# Mutations in an antibody Fv designed against a bacterial mRNA interferase

Target mRNA interferase: MKEQFEIWLVNLNPSRGTEPGKIRPSVVIQTNLLNQLDHPSTLICPITSQLSDEENILRVKVEGKGTGLEQESEILVDQIRALDNRRFIEKLGKINKEKALELQRKLKAVLDF

Starting Fv: VH: QVQLVQSGAEVKKPGASVKVSCKASGYNIRFLAMNWMRQAPGQGLEWMGWIDLYFDKITYADKFQGRVTFTLDTSISTAYMELSRLRSDDTAVYYCARQGYDDLGNALLYWGQGTLVTVSS VL: DVVMTQSPLSLPVTLGQPASISCRSSQSLLDSDGKNLLHWYLQKPGQSPQLLIYLASNRLSGVPDRFSGSGSGTDFTLKISRVEAEDVGVYYCMQSLGGLYTFGQGTKLEIK

In silico complex, binder last:
């Protein structure tokens, strides 16, 4: 069962022709109220290893123990997606409480809540 | 930590086959493509293809189509490359490499140590 | 087939001086997301290749900041701002567009 703020390896797109499919890390941002009810899709933000040069509301830096990430990375706060639960591959880890609070603040800012 | 450990050096005669193994640890080989490359003595890197169990897809470079076979044994986390009808110009160091996630543009992130295959009469 | 052409093929450099390696592709390496699918590797003597730069300009974690990549489309450059002894080896560019990968010929960097 996926939980909010876990980092999962996800299938974003199927492969086409000779092109490989798109598999990358993402953080679950969906409320556990929906996750616990087996809602058929899950809201995520993708994670990228292409780091920004400066602090901004569109990025949260993620690194360290417990994340399962292979590179220093950033959460793409404004690239919210709903993924079918069948696209979740493997849990990599979880962001820490400090980063979860930062992500929540930036999600509110990006959505003007 | 991701690690790829390849089988030892091999000496083969022309016309034989060779099967090189690449044992993976630190990730699940079901989920990310394994690539194979070779490097003839004193020459550059040459891509041979990749196998991706998750998408059920294998791609061979045209030069090797019909002579190379990629397989995976997920029970022992091992990838294999088999090259048949060997010729002296197949003498090379053979490498496995796992590609990164999509955000790395499929760059070859982790490499095995290489396996020398020598084809001589 | 996408052809990758490196220059120079041999690059003798004095320690502490800059170095520049060019890589050109026979077709654009921009994908549909606007990313350049071009990567740089270093193969040190007696070692396996190692990834340095991915997507034209992104340094892999742990790669020194004296390495930088630039370029777009068909023309790409790897620069070393101050060459050190540990930078000796063969540098390869590789394209990954469309799932059929191609390496450049390699550039051998030596200390003169």
């Amino acid at each position: 069962m996926k939980e909010q703020f876990e980092i999962w390896l996800v299938n974003l797109n199927p492969s086409r022709g000779t092109e490989p499919g798109k598999i990358r890390p993402s953080v679950v941002i969906q409320t556990n109220l929906l996750n616990q009810l087996d809602h058929p899709s899950t809201l995520i933000c993708p994670i990228t290893s292409q780091l920004s040069d400066e602090e901004n509301i569109l990025r949260v830096k993620v690194e360290g123990k417990g994340t399962g990430l292979e590179q220093e990375s950033e959460i793409l706060v404004d690239q919210i997606r709903a993924l079918d639960n069948r696209r979740f591959i493997e849990k990599l880890g979880k962001i820490n409480k400090e980063k979860a609070l930062e992500l929540q603040r930036k999600l509110k800012a990006v959505l003007d809540f | 930590q991701v690690q790829l450990v390849q089988s030892g050096a091999e000496v083969k005669k022309p016309g034989a086959s060779v099967k090189v193994s690449c044992k993976a640890s630190g990730y699940n080989i079901r989920f990310l493509a394994m690539n194979w490359m070779r490097q003839a003595p004193g020459q550059g890197l040459e891509w041979m293809g990749w196998i991706d169990l998750y998408f059920d897809k294998i791609t061979y470079a045209d030069k090797f189509q019909g002579r190379v076979t990629f397989t995976l044994d997920t029970s022992i986390s091992t990838a294999y490359m088999e090259l048949s009808r060997l010729r002296s110009d197949d003498t090379a160091v053979y490498y496995c490499a796992r590609q990164g996630y999509d955000d790395l543009g499929n760059a070859l992130l982790y490499w095995g140590q290489g396996t020398l295959v020598t084809v001589s009469s | 087939d996408v052809v990758m052409t490196q220059s120079p093929l041999s690059l003798p450099v004095t320690l502490g001086q800059p170095a520049s390696i060019s890589c050109r592709s026979s077709q654009s390496l921009l994908d549909s997301d606007g990313k350049n699918l071009l990567h740089w590797y270093l193969q040190k003597p007696g070692q396996s290749p190692q990834l340095l730069i991915y997507l034209a300009s992104n340094r892999l974690s742990g790669v020194p900041d004296r390495f930088s990549g630039s370029g777009s489309g068909t023309d790409f450059t790897l620069k070393i701002s101050r060459v050190e002894a540990e930078d000796v080896g063969v540098y390869y560019c590789m394209q990954s567009l469309g799932g059929l990968y191609t390496f450049g010929q390699g550039t051998k960097l030596e200390i003169k």

The site lay mostly on target loops. It comprised the stretch from N11 to P25, a hydrophobic patch formed by L9, I23 and I89, and polar edges at S49–Q50 and E70–Q71. Residues were numbered sequentially along each chain, not by an antibody scheme. All structures and judgments about binding were computed; none was measured. Each design was made from, and compared with, the parent sequence, meaning the best one up to that point.

## Heavy-chain Y101→W and light-chain D33→K

Heavy-chain Y101→W with light-chain D33→K was predicted to be deleterious. The tryptophan kept the tyrosine's contacts with target L9, P25 and E70 and added a hydrogen bond to E70, but no longer lay against R24. The light-chain charge reversal removed a salt bridge to target K22. Either loss could have been responsible.

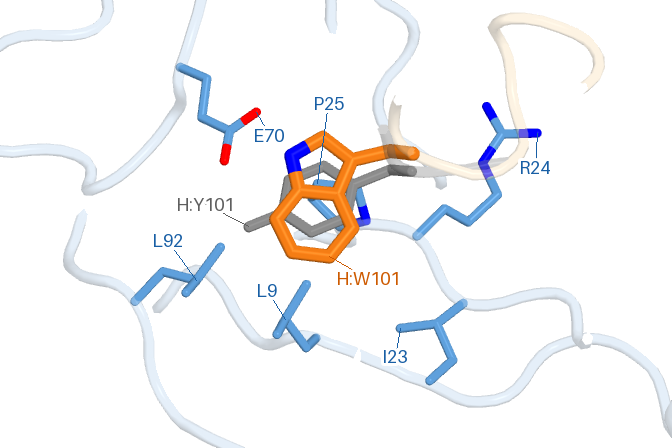
Heavy-chain Y101→W, with the old side chain in gray, the new one in orange and target residues including L9, R24, P25 and E70 in blue. Each close-up shows one of several predicted models, with close polar atoms joined by dashes; only those that persist from model to model count as bonds in the text.

## Heavy-chain F55→Y and R98→Y

The predicted effect of heavy-chain F55→Y and R98→Y was strongly negative. In the parent sequence, F55 nestled among target N11, P14, S15, G21 and I23, while R98 formed a salt bridge with target E70. The mutant could not be placed reliably on the target. Crowding by the added hydroxyl and loss of the charge pair were both plausible causes.

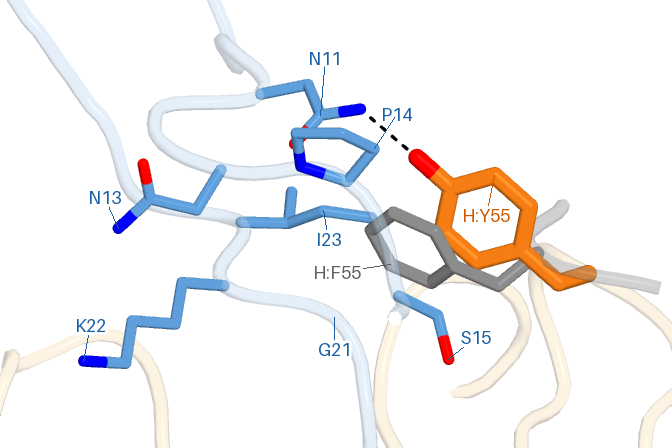
Heavy-chain F55→Y beside target N11, P14, S15, G21 and I23.

## Heavy-chain F31→G and light-chain N58→S

Together, heavy-chain F31→G and light-chain N58→S were predicted to be neutral, and the parent sequence was retained. Glycine gave up the ring's packing against target I89 and E90, and serine lost the asparagine's contact with target Q50. Heavy-chain L32 newly met target I23, which may have compensated.

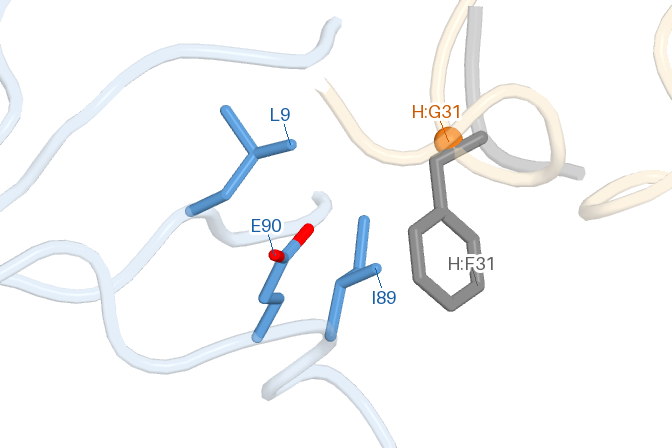
Heavy-chain F31→G beside target L9, I89 and E90.

## Heavy-chain Y54→F and Y101→V

The design carrying heavy-chain Y54→F and Y101→V was predicted to be severely deleterious. Y54 had rested on target N11, I23 and I89, and Y101 had spanned target L9, R24, P25 and E70. No dependable model of the new complex emerged. A short, branched valine probably could not cover the surface the ring had, although this design did not separate the two mutations.

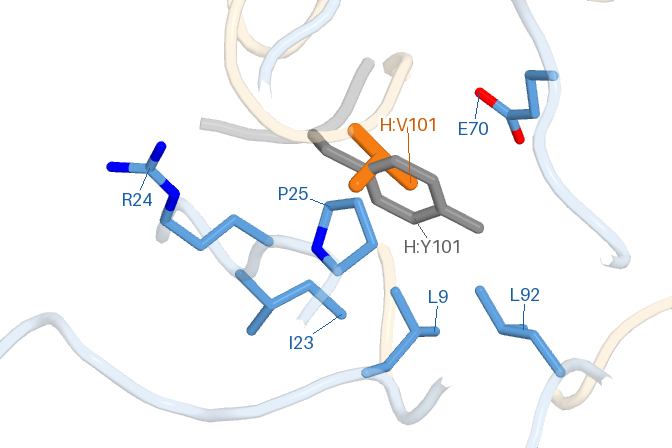
Heavy-chain Y101→V with target L9, R24, P25 and E70.

## Heavy-chain F55→D and G100→N

Heavy-chain F55→D and G100→N had a negative predicted effect. Of the phenylalanine's target partners, aspartate kept only S15, suggesting that a small charged group suited this partly nonpolar surface poorly. Asparagine merely grazed target E70, from a position where glycine had made no lasting contact. Light-chain L60 and S61 also let go of target Q71.

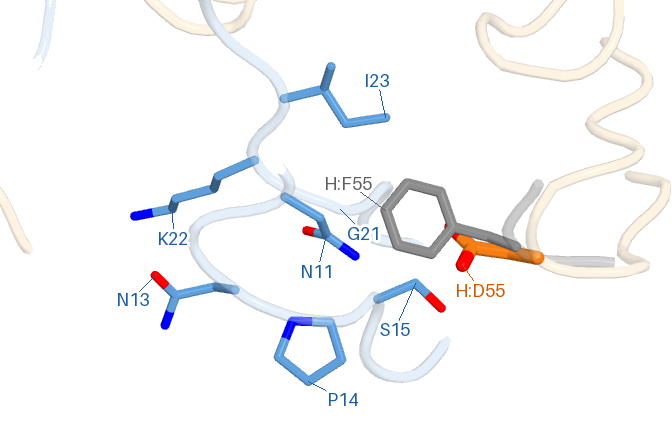
Heavy-chain F55→D with target N11, P14, S15, G21 and I23.

## Heavy-chain Q99→L and L104→M

Heavy-chain Q99→L and L104→M were predicted to be beneficial, and this design became the parent sequence. Leucine packed against target P20, which glutamine had only brushed, while position 104 stayed at the fringe of target S49. Heavy-chain N106 also reached target P20, heavy-chain W50 met target E19, and light-chain Y54 met target Q50. Better nonpolar enclosure of the proline ring was a reasonable explanation, but neither mutation was tested alone.

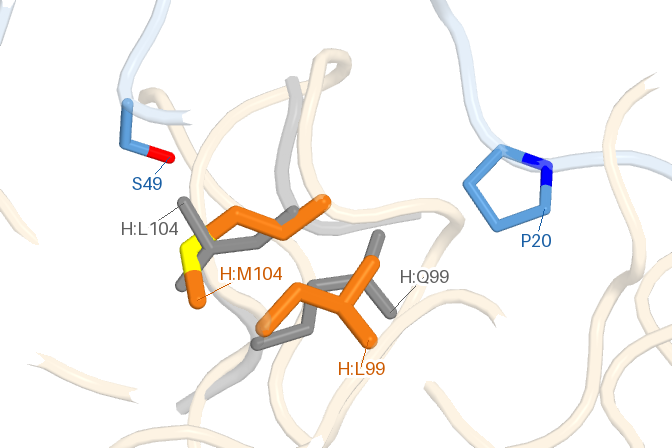
Heavy-chain Q99→L and L104→M with target P20 and S49.

## Heavy-chain Y54→F and T59→I

Combining heavy-chain Y54→F with T59→I was predicted to be neutral, and neither was kept. Phenylalanine preserved the contacts with target N11, I23 and I89, and isoleucine turned a marginal contact with target T18 into packing. The hydroxyl at heavy-chain 54 thus appeared dispensable, pointing to Y101→V as the likelier problem in the earlier pairing.

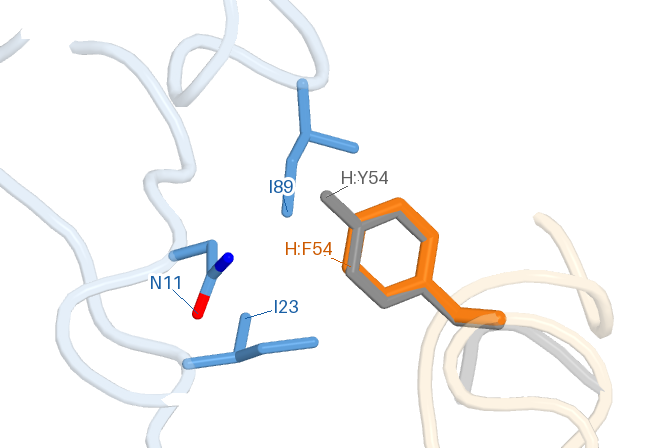
Heavy-chain Y54→F beside target N11, I23 and I89.

## Heavy-chain F31→L and L53→D

For heavy-chain F31→L and L53→D, the predicted effect was strongly positive, and both entered the parent sequence. Leucine held on to target I89 and E90 and exchanged L9 for I23. Heavy-chain N28 gained a hydrogen bond to target E90, while heavy-chain Y54 withdrew from target N11 and I23. Position 53 made no lasting target contact before or after. The binder loops may have settled differently, but the contacts did not explain the size of the gain or assign it to either mutation.

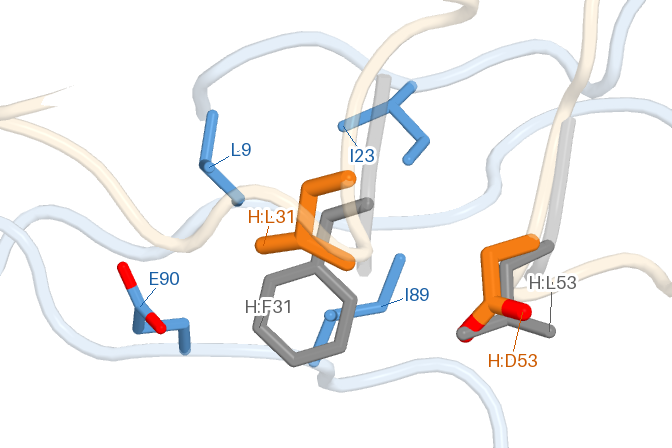
Heavy-chain F31→L and L53→D with target L9, I23, I89 and E90.

## Heavy-chain D102→N

On its own, heavy-chain D102→N was predicted to be deleterious. Both residues lay against target K22 and shared a backbone hydrogen bond with target I23, so the local contacts offered no explanation. Removing a negative charge near target K22 and R24 may have weakened electrostatic attraction. Farther away, heavy-chain N28 lost its bond to target E90, and heavy-chain L31 and L32 left target I23.

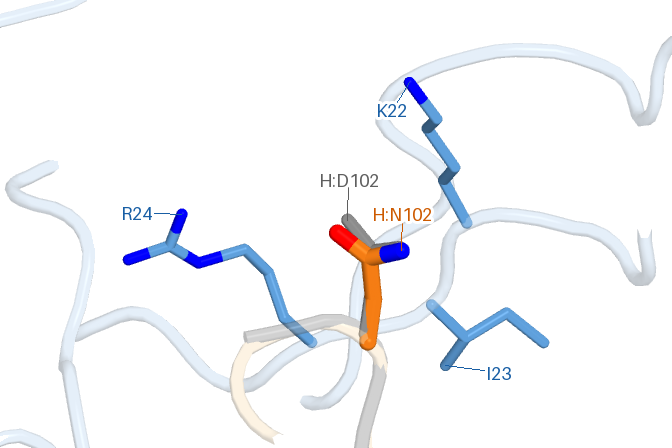
Heavy-chain D102→N beside target K22, I23 and R24.

## Heavy-chain W50→A

The single mutation heavy-chain W50→A had a large negative predicted effect. Tryptophan had stretched across target T18, E19 and P20, whereas alanine made no persistent contact. The broad indole probably served as a platform for this target loop. Contacts from heavy-chain N28 and L31 to target E90 disappeared as well.

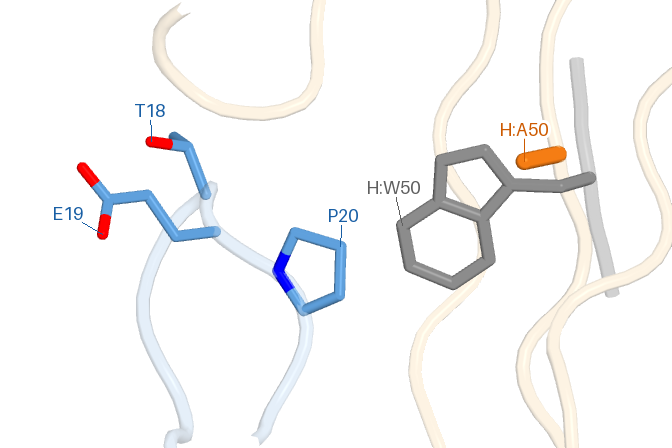
Heavy-chain W50→A beside target T18, E19 and P20.

## Heavy-chain L31→H and light-chain G98→N

Pairing heavy-chain L31→H with light-chain G98→N was predicted to be deleterious. Histidine stayed against target I89 and hydrogen-bonded to E90, but lacked leucine's contact with target I23, and the bond from heavy-chain N28 to target E90 vanished. Light-chain 98 kept its backbone hydrogen bond to target T18. The cost could have come from reduced nonpolar packing or from replacing a flexible glycine.

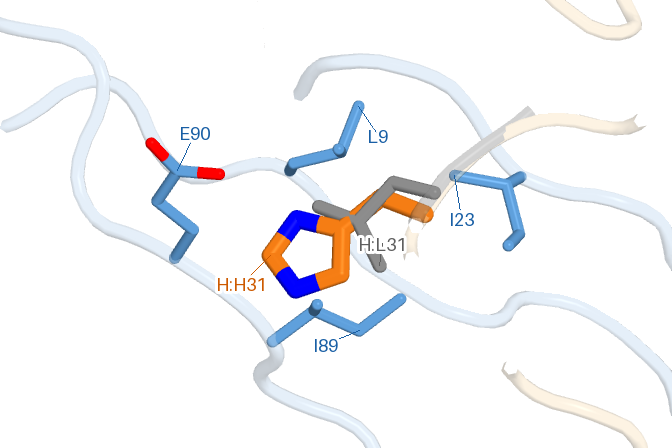
Heavy-chain L31→H with target L9, I23, I89 and E90.

## Heavy-chain Y101→E and light-chain L60→T

The predicted effect of heavy-chain Y101→E with light-chain L60→T was strongly negative. Tyrosine had covered target L9, R24, P25 and E70, and leucine had touched target Q71. The new complex was too uncertain for its contacts to be read. Glutamate would have removed the ring and brought a like charge near target E70, though the light-chain mutation may also have contributed.

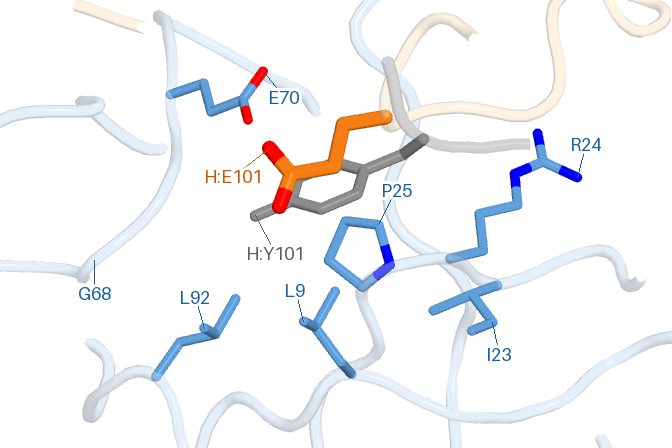
Heavy-chain Y101→E with target L9, R24, P25 and E70.

## Light-chain Y54→F

Light-chain Y54→F, a framework mutation, was predicted to be beneficial and was carried into the parent sequence. Phenylalanine still leaned on target S49, but lost the tyrosine's hydrogen bonds to it and the contact with target Q50. Heavy-chain D103 also lost a bond to target S49. Meanwhile, heavy-chain D102 gained packing against target I23 and R24 and a further hydrogen bond to the I23 backbone. Removing the hydroxyl may have let CDR-H3 seat more closely.

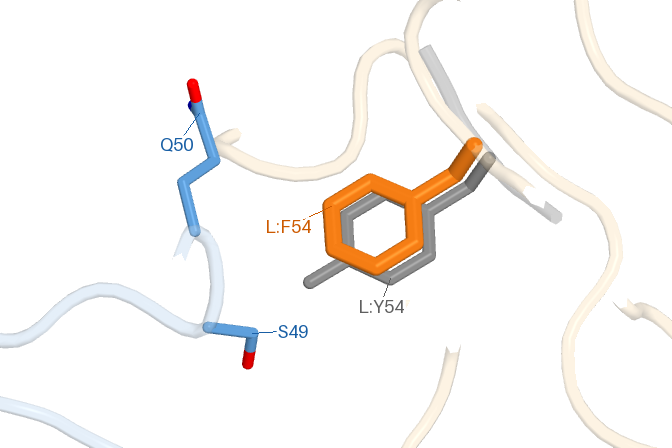
Light-chain Y54→F beside target S49 and Q50.

## Heavy-chain M104→Y and light-chain G99→D

Heavy-chain M104→Y and light-chain G99→D were predicted to be highly deleterious. Tyrosine retained methionine's packing against target S49 and added a hydrogen bond to it. Glycine had skimmed target T18, E19 and P20, while aspartate made no stable contact. Heavy-chain L31 and L32 also parted from target I23. Repulsion from target E19 or the extra bulk of either residue might have shifted the interface.

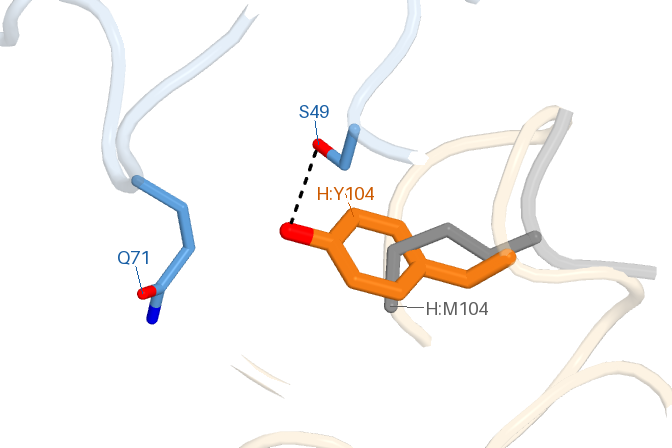
Heavy-chain M104→Y with target S49 and Q71.

## The resulting design

The best design overall carried heavy-chain F31→L, L53→D, Q99→L and L104→M, plus light-chain Y54→F. Their combined predicted effect relative to the start was strongly positive, and the interface was modelled with confidence.

Resulting Fv: VH: QVQLVQSGAEVKKPGASVKVSCKASGYNIRLLAMNWMRQAPGQGLEWMGWIDDYFDKITYADKFQGRVTFTLDTSISTAYMELSRLRSDDTAVYYCARLGYDDMGNALLYWGQGTLVTVSS VL: DVVMTQSPLSLPVTLGQPASISCRSSQSLLDSDGKNLLHWYLQKPGQSPQLLIFLASNRLSGVPDRFSGSGSGTDFTLKISRVEAEDVGVYYCMQSLGGLYTFGQGTKLEIK

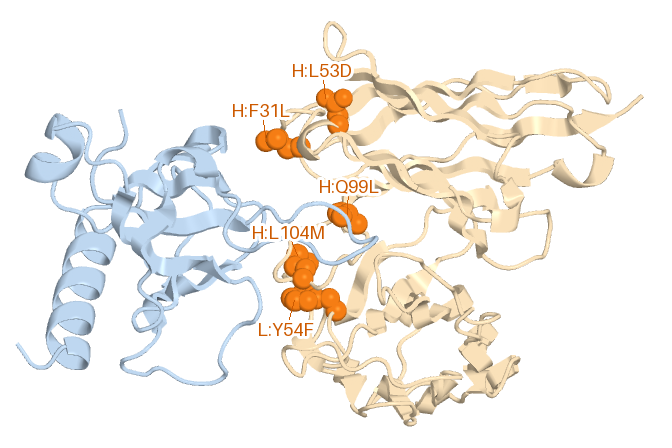
The whole complex, with the target in pale blue, the binder in pale orange and side chains that differ from the start as orange spheres.

## What the predictions favored

The predictions favored broad nonpolar coverage by the heavy chain. Its W50 lay against target E19 and P20, and its L99 against P20. Its F55 covered target N11, G21 and I23, its L31 joined target I23 to I89, and its Y101 spanned target L9, R24, P25 and E70. Of these, only W50 was tested alone. Leucine at 31 arrived together with D53, and leucine at 99 with M104.

Around this core, the predictions favored complementary charge: an aspartate at heavy-chain 102 near target K22 and R24 and, less certainly, an arginine at heavy-chain 98 facing target E70. Beside target S49, they preferred phenylalanine to tyrosine at light-chain 54.

They disfavored designs that put small or acidic residues in place of the rings at heavy-chain 50, 55 or 101, neutralized heavy-chain D102, or reversed the charge of light-chain D33. Designs with larger rings at heavy-chain 55 or 101, or without the glycines at light-chain 98 or 99, also fared worse, though always alongside a second mutation. An added hydrogen bond was a poor guide to predicted binding, since several designs gained one and still fell behind their parent sequence.